The target was a MoaD/ThiS family protein from the TACK group.

Target sequence: MKTITMVIRQTEISRLFPQGLQFLLDDNASMLDVIKAVDEEIKKKCTKFPAKEYESLLQMVYHPYENRFYKQVAIQAYVKSKLLINIRENLKMPLPDGTTIILIPQGGCITDWEEPVR

Starting minibinder sequence: NDDDLLEEVDLKEIKNLLMKIFKEAGISEKKAKKFLKRVEKEKNLTAQDLVIIVHNRLQGTKFGVEDLMKIMGKQSSKEKKFIKNLIKMFKSQ

Backbone model:
């Protein structure tokens, strides 16, 4: 088991979890697993996803056919003030224990904005 | 250091730095101004958030750590701190 924290900088989601979410997860838990865990917590609080143009946090950030985050998604991850490397290339790889993730679903490149897959 | 990253950013204090960075990265003034106008509309944006967003905007350009080091020497203390954190992001990619 490991402890992972995720802070989501998106208007409707940050209102639900202003301090982020902390999870106790299996040692094999990846970036995608943490995002899915956040979606499960959102479902506990809301009958409908709070950002009405979207169905889930996962749908908002992750391209399922290209196995990557959309270009507008900005992200940082760290353990004890040390930034993790290659986090966008390793979405299915286990995260270190004590990882904090700052996820900004729409914090990026205006000219390269990608419409999320439905 | 970390406390400063959690504080809400006053974009006016670093706007000129950001325009300089984007110019050096080959981003047109028009695109850079449009990006900054969108960022100005974000509520509760921390300095950490801005570092993350700017790093993301610079992906796909040839701009990097050495360019940031050249810019840093002439900047204010607050601007140097922003540049140092941006360098940290580039080194973590």

All structures and binding outcomes here are computed predictions, with no measurements behind them.

## Design 1: K88→V/Q93→H

Near the binder's C-terminus, K88 in helix 5 lay against target L83, while Q93 grazed target N86. The K88→V/Q93→H variant was predicted to bind far less avidly than the starting sequence, which was kept. No reliable bound structure emerged. Valine may have been too short to reach target L83, but neither mutation was tested alone.

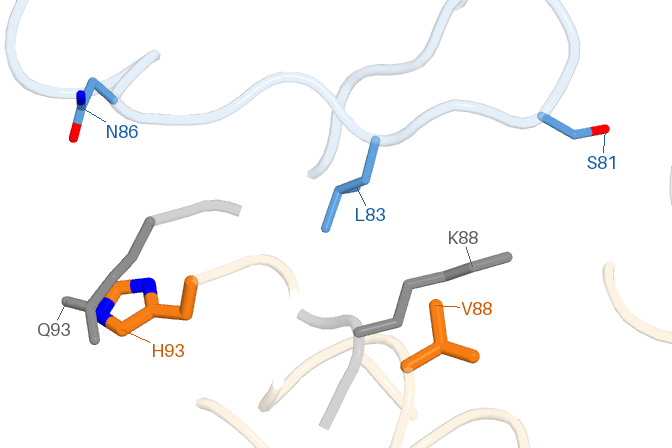
Binder mutations K88→V/Q93→H near target S81, L83 and N86, with old side chains gray, new ones orange and target residues blue. Throughout, dashed lines are the polar contacts of just the one model drawn; only those that persist from model to model count as bonds in the text.

## Design 2: K34→T/S92→N

Binder K34, in helix 2, brushed target I110. Binder S92, in helix 5, rested on target L83 and shared a backbone hydrogen bond with target N86. By prediction, K34→T/S92→N left the binder holding less tightly, and it was dropped. The complex was too uncertain to show new contacts or which mutation was responsible.

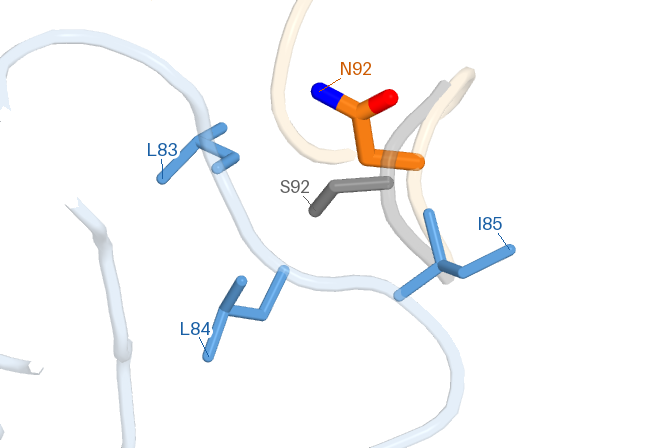
Binder mutation S92→N beside target L83, L84 and I85.

## Design 3: M89→Q/S92→D

Binder S92 changed again, now with M89, which lay across target Q76 and L83. What M89→Q/S92→D produced was much weaker predicted binding, so the starting sequence remained the parent. The binder could not be placed reliably. Putting an amide and a negative charge beside hydrophobic target L83 plausibly disrupted the packing of helix 5.

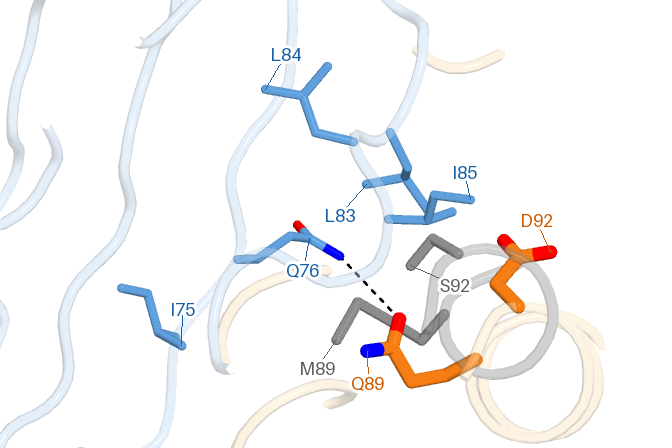
Binder mutations M89→Q/S92→D with target Q76, L83 and their neighbors.

## Design 4: D2→F

In the binder's N-terminal loop, D2 formed a hydrogen bond to target S81. The D2→F variant was expected to bind more avidly than the parent sequence, and it was carried forward. The new ring packed against target Y78, S81 and L83. Covering this largely hydrophobic patch was probably worth more than a hydrogen bond for which water could compete.

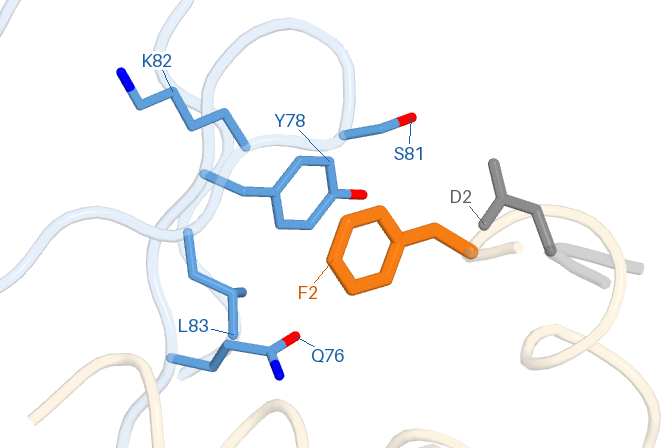
Binder mutation D2→F near target Y78, S81 and L83.

## Design 5: R57→N

Binder R57, in helix 3, made only glancing contact with target G108 in the parent sequence. As modelled, R57→N left the binder gripping more tightly, and it was retained. Asparagine hydrogen-bonded to the backbone of target G107, C109 and I110 and packed against G108 and I110. Binder F22 and I27 also gained contact with target I110. The short amide apparently suited this glycine-rich loop, whose accessible backbone offered hydrogen-bond partners at close range.

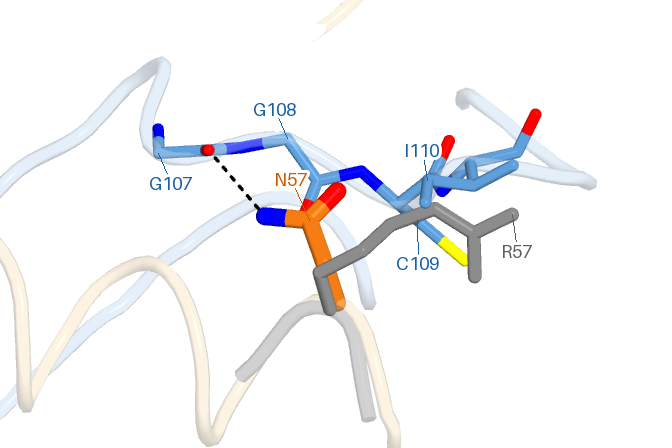
Binder mutation R57→N alongside target G107, G108, C109 and I110.

## Design 6: L6→K/R38→K

Binder loop residue L6 had no lasting target contact, whereas R38 in helix 2 hydrogen-bonded to the backbone of target Q106 and G107. The computed result of L6→K/R38→K was tighter binding, and both mutations joined the parent sequence. Binder K6 only skimmed target Y78, and binder K38 had no consistent partner in this model. These contacts did not explain the gain.

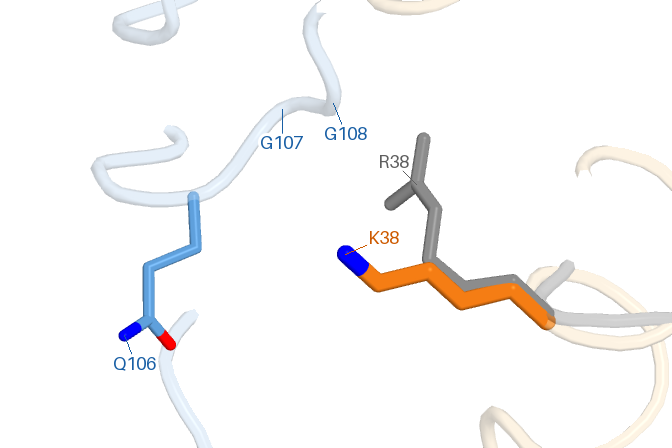
Binder mutation R38→K with target Q106, G107 and G108.

## Design 7: K6→F/M89→S

Binder K6 sat at the edge of target Y78, and binder M89 leaned on target Q76. The K6→F/M89→S variant was predicted to bind far less avidly than the parent sequence and was discarded. Binder F6 still only grazed target Y78, while binder S89 scarcely reached target Q76 and L83. Losing methionine's long nonpolar side chain seemed the likelier cause, although the mutations were not separated.

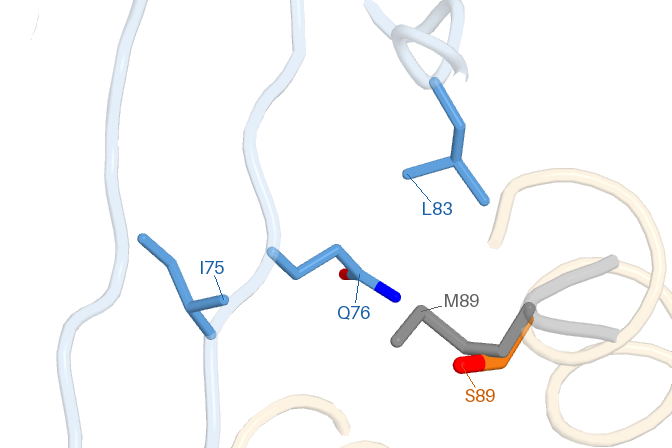
Binder mutation M89→S near target I75, Q76 and L83.

## Design 8: F2→N/Q48→S

Binder F2 covered target Y78, S81 and L83, and binder Q48, in helix 3, hydrogen-bonded to target Q76. In the prediction, F2→N/Q48→S left the binder less tightly bound, so the parent sequence stood. Binder N2 made no persistent contact, and S48 only brushed target Q76. Removing the ring presumably undid the benefit of D2→F, and the lost hydrogen bond may have added to the cost.

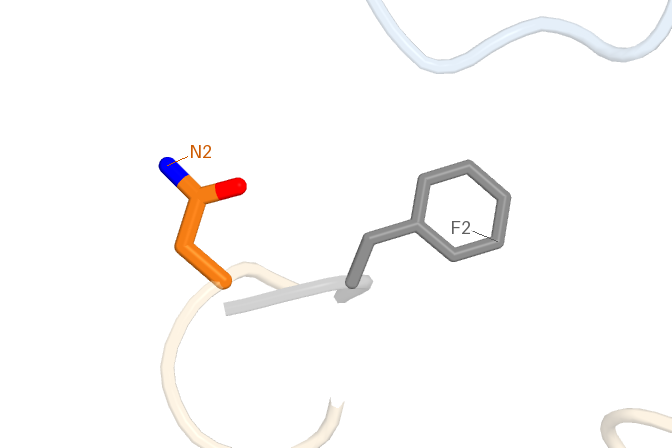
Binder mutation F2→N, with the old binder overlaid on the new pose and no target residue close enough to draw.

## Design 9: I52→Y/M89→T

Binder I52, in helix 3, nestled among target strand residues A74, I75, Q76, I102 and I104, while binder M89 met target Q76. What I52→Y/M89→T yielded was a large loss of predicted binding, and neither mutation was kept. No dependable complex was obtained. Tyrosine may have been too bulky for the isoleucine's site, though losing the methionine could also have contributed.

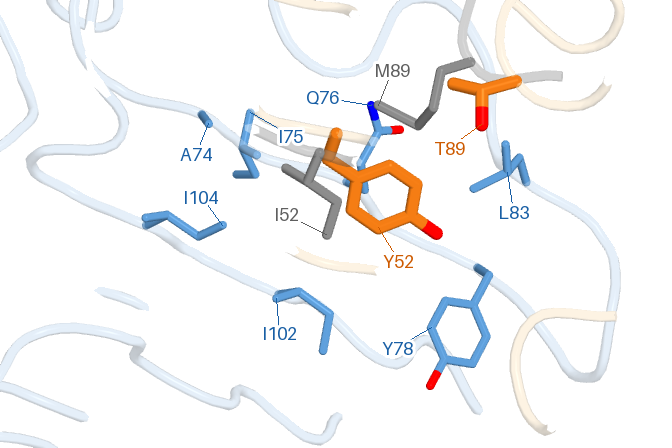
Binder mutations I52→Y/M89→T among target A74, Q76, L83, I102 and I104.

## Design 10: I53→L/S92→A

Binder I53, in helix 3, touched target I104, and binder S92 engaged target L83 and the backbone of N86. The I53→L/S92→A variant was expected to bind more avidly and became the parent sequence. Binder L53 reached target G107 as well as I104, and binder A92 preserved the serine's contacts without needing a hydroxyl. Binder K34, F35 and K38 also settled against target C109. A closer fit around that target loop may explain the gain, which could not be assigned to either mutation.

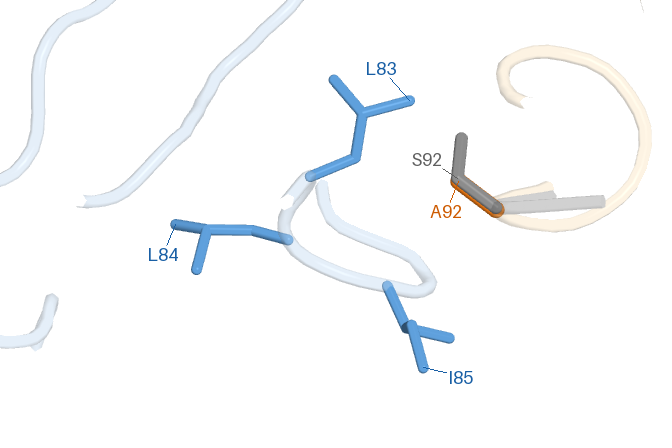
Binder mutation S92→A beside target L83, L84 and I85.

## Design 11: Q48→Y

Binder Q48, hydrogen-bonded to target Q76, was changed alone. By prediction, Q48→Y left the binder holding far less tightly, and it was set aside. Tyrosine packed against target Y78 and I102, but the hydrogen bond disappeared and binder M89 lost contact with target L83. One possible reason was that the tyrosine hydroxyl fitted poorly in these nonpolar surroundings.

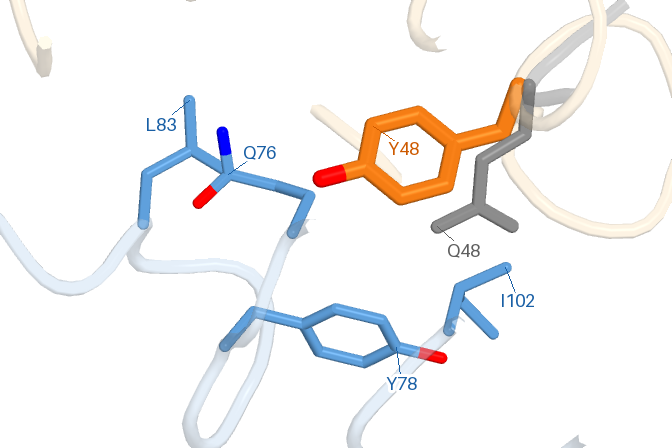
Binder mutation Q48→Y with target Q76, Y78, L83 and I102.

## Design 12: Q48→N/M89→Y

Binder Q48 and M89 both contacted target Q76, and the methionine also touched target L83. What Q48→N/M89→Y produced was much weaker computed binding, leaving the parent sequence in place. Binder N48 kept the hydrogen bond to target Q76. Binder Y89 retained the methionine's packing partners and hydrogen-bonded to the backbone of target I75. However, binder I52 lost contact with target I75, and binder A92 lost its backbone bond to target N86, suggesting that the larger ring displaced its neighbors.

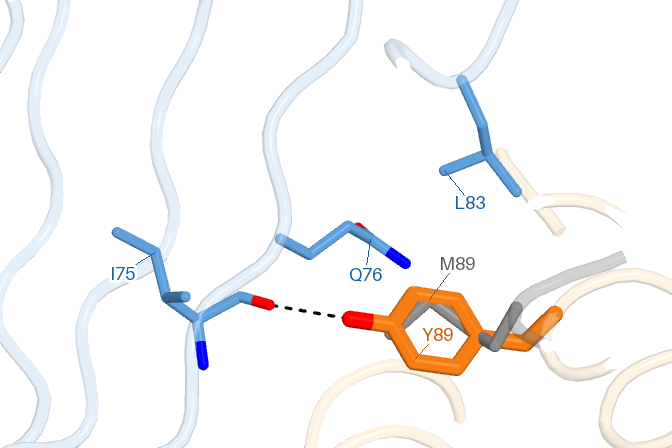
Binder mutation M89→Y near target I75, Q76 and L83.

## Design 13: E42→M/Q48→F/N56→H

Binder loop residue E42 had no regular target partner, and Q48 hydrogen-bonded to target Q76. Binder N56, in helix 3, touched target A74 and bonded to the backbone of target K71 and G107. The E42→M/Q48→F/N56→H variant was predicted to bind more avidly than the parent sequence, and all three mutations were adopted.

Binder M42 packed against target Q10, while binder K43, N44 and D49 gained hydrogen bonds to target R9 or Q10. Binder H56 kept the contacts with target K71 and A74. Binder F48 met target Y78 and I102, as tyrosine had, but with no hydroxyl to accommodate. That difference or the newly engaged loop may have helped, though no mutation was isolated.

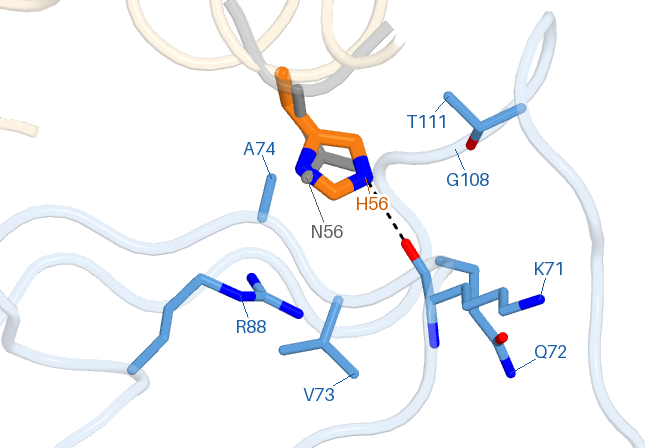
Binder mutation N56→H with target K71, A74 and surrounding residues.

## Design 14: D49→E

Binder D49, in helix 3, packed and formed a salt bridge with target R9, and hydrogen-bonded to target Q10. As modelled, D49→E left binding about as tight as before, and it was not adopted. Glutamate preserved the salt bridge, but contacts with target Q10 were lost, while binder F48 gained target L83. The conserved charge may have mattered more than the exact arrangement around it.

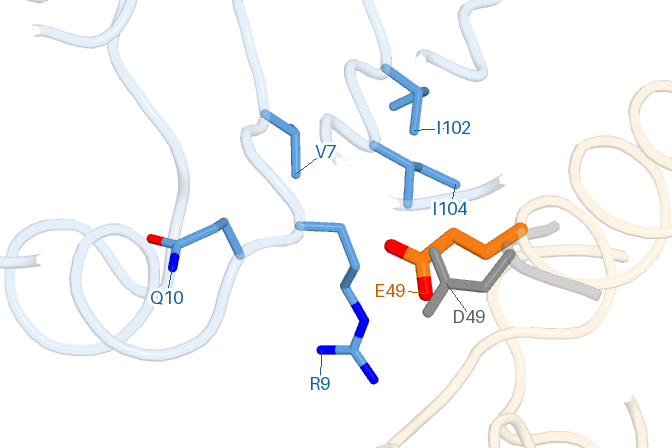
Binder mutation D49→E near target R9, Q10, I102 and I104.

## Design 15: K31→R

Binder K31, in helix 2, lay against target I110. The predicted result of K31→R was essentially unaltered binding, so lysine stayed. Arginine made the same contact, probably because either long side chain could offer an aliphatic stretch to the isoleucine.

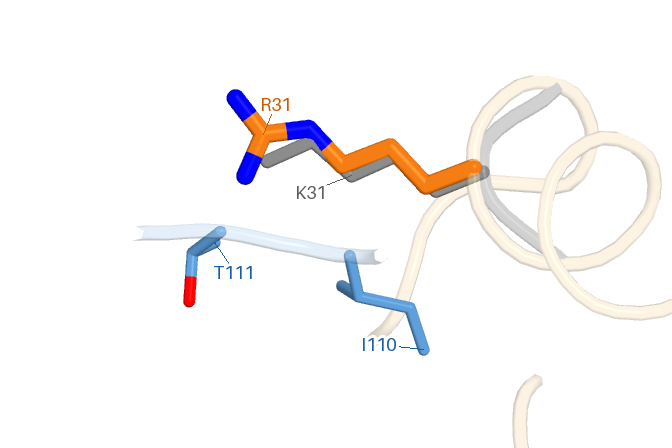
Binder mutation K31→R beside target I110 and T111.

## Design 16: N44→D

Binder loop residue N44 hydrogen-bonded through its backbone to target R9. The N44→D variant was expected to bind about as well as the parent sequence, which was kept. Aspartate made the same bond, consistent with a contact that depended little on the side chain.

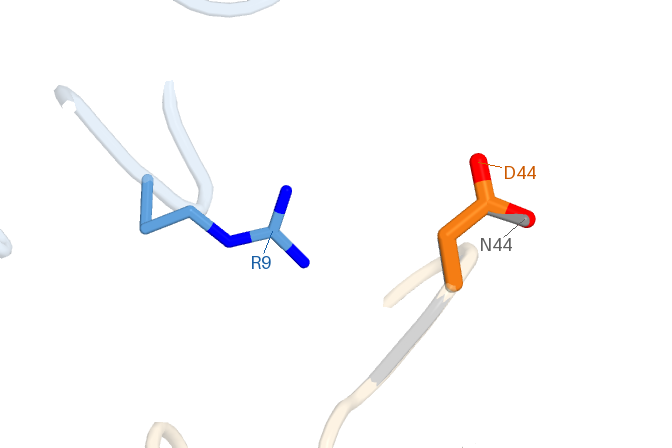
Binder mutation N44→D with target R9.

## What the predictions favor

Design 13 was the best overall, with far stronger predicted binding than the start. It carried D2→F/L6→K/R38→K/E42→M/Q48→F/I53→L/N56→H/R57→N/S92→A.

Final sequence: NFDDLKEEVDLKEIKNLLMKIFKEAGISEKKAKKFLKKVEKMKNLTAFDLVILVHHNLQGTKFGVEDLMKIMGKQSSKEKKFIKNLIKMFKAQ

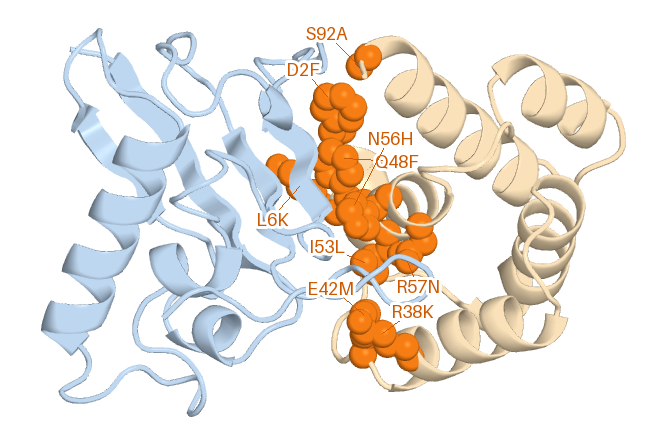
The final complex, with the target pale blue, the binder pale orange and side chains that differ from the start shown as orange spheres.

The predictions favored an interface centered on binder helix 3, with nonpolar F48, I52 and L53 covering the target strands around A74, Y78, I102 and I104. Around these, they favored an acidic residue at binder position 49 for target R9, and a hydrogen-bonding side chain at 56 for the backbone of target K71.

The clearest individual gains came from binder N57, a short amide facing the target's G107–I110 backbone, and binder F2, an aromatic ring on target Y78 and L83. Binder F22, I27, K31 and F35 surrounded target I110. Binder M42, F48, L53, H56 and the small A92 were supported only in combinations, as were K6 and K38. Conservative changes at binder positions 31, 44 and 49 made little predicted difference.

The predictions argued against tyrosine at binder position 48 and, less directly, against a small polar residue at 2, a bulky ring at 52, and asparagine or aspartate at 92. They also favored keeping binder M89. Although it made no steady target contact in the final model, every design that replaced it, always alongside another mutation, had much weaker predicted binding.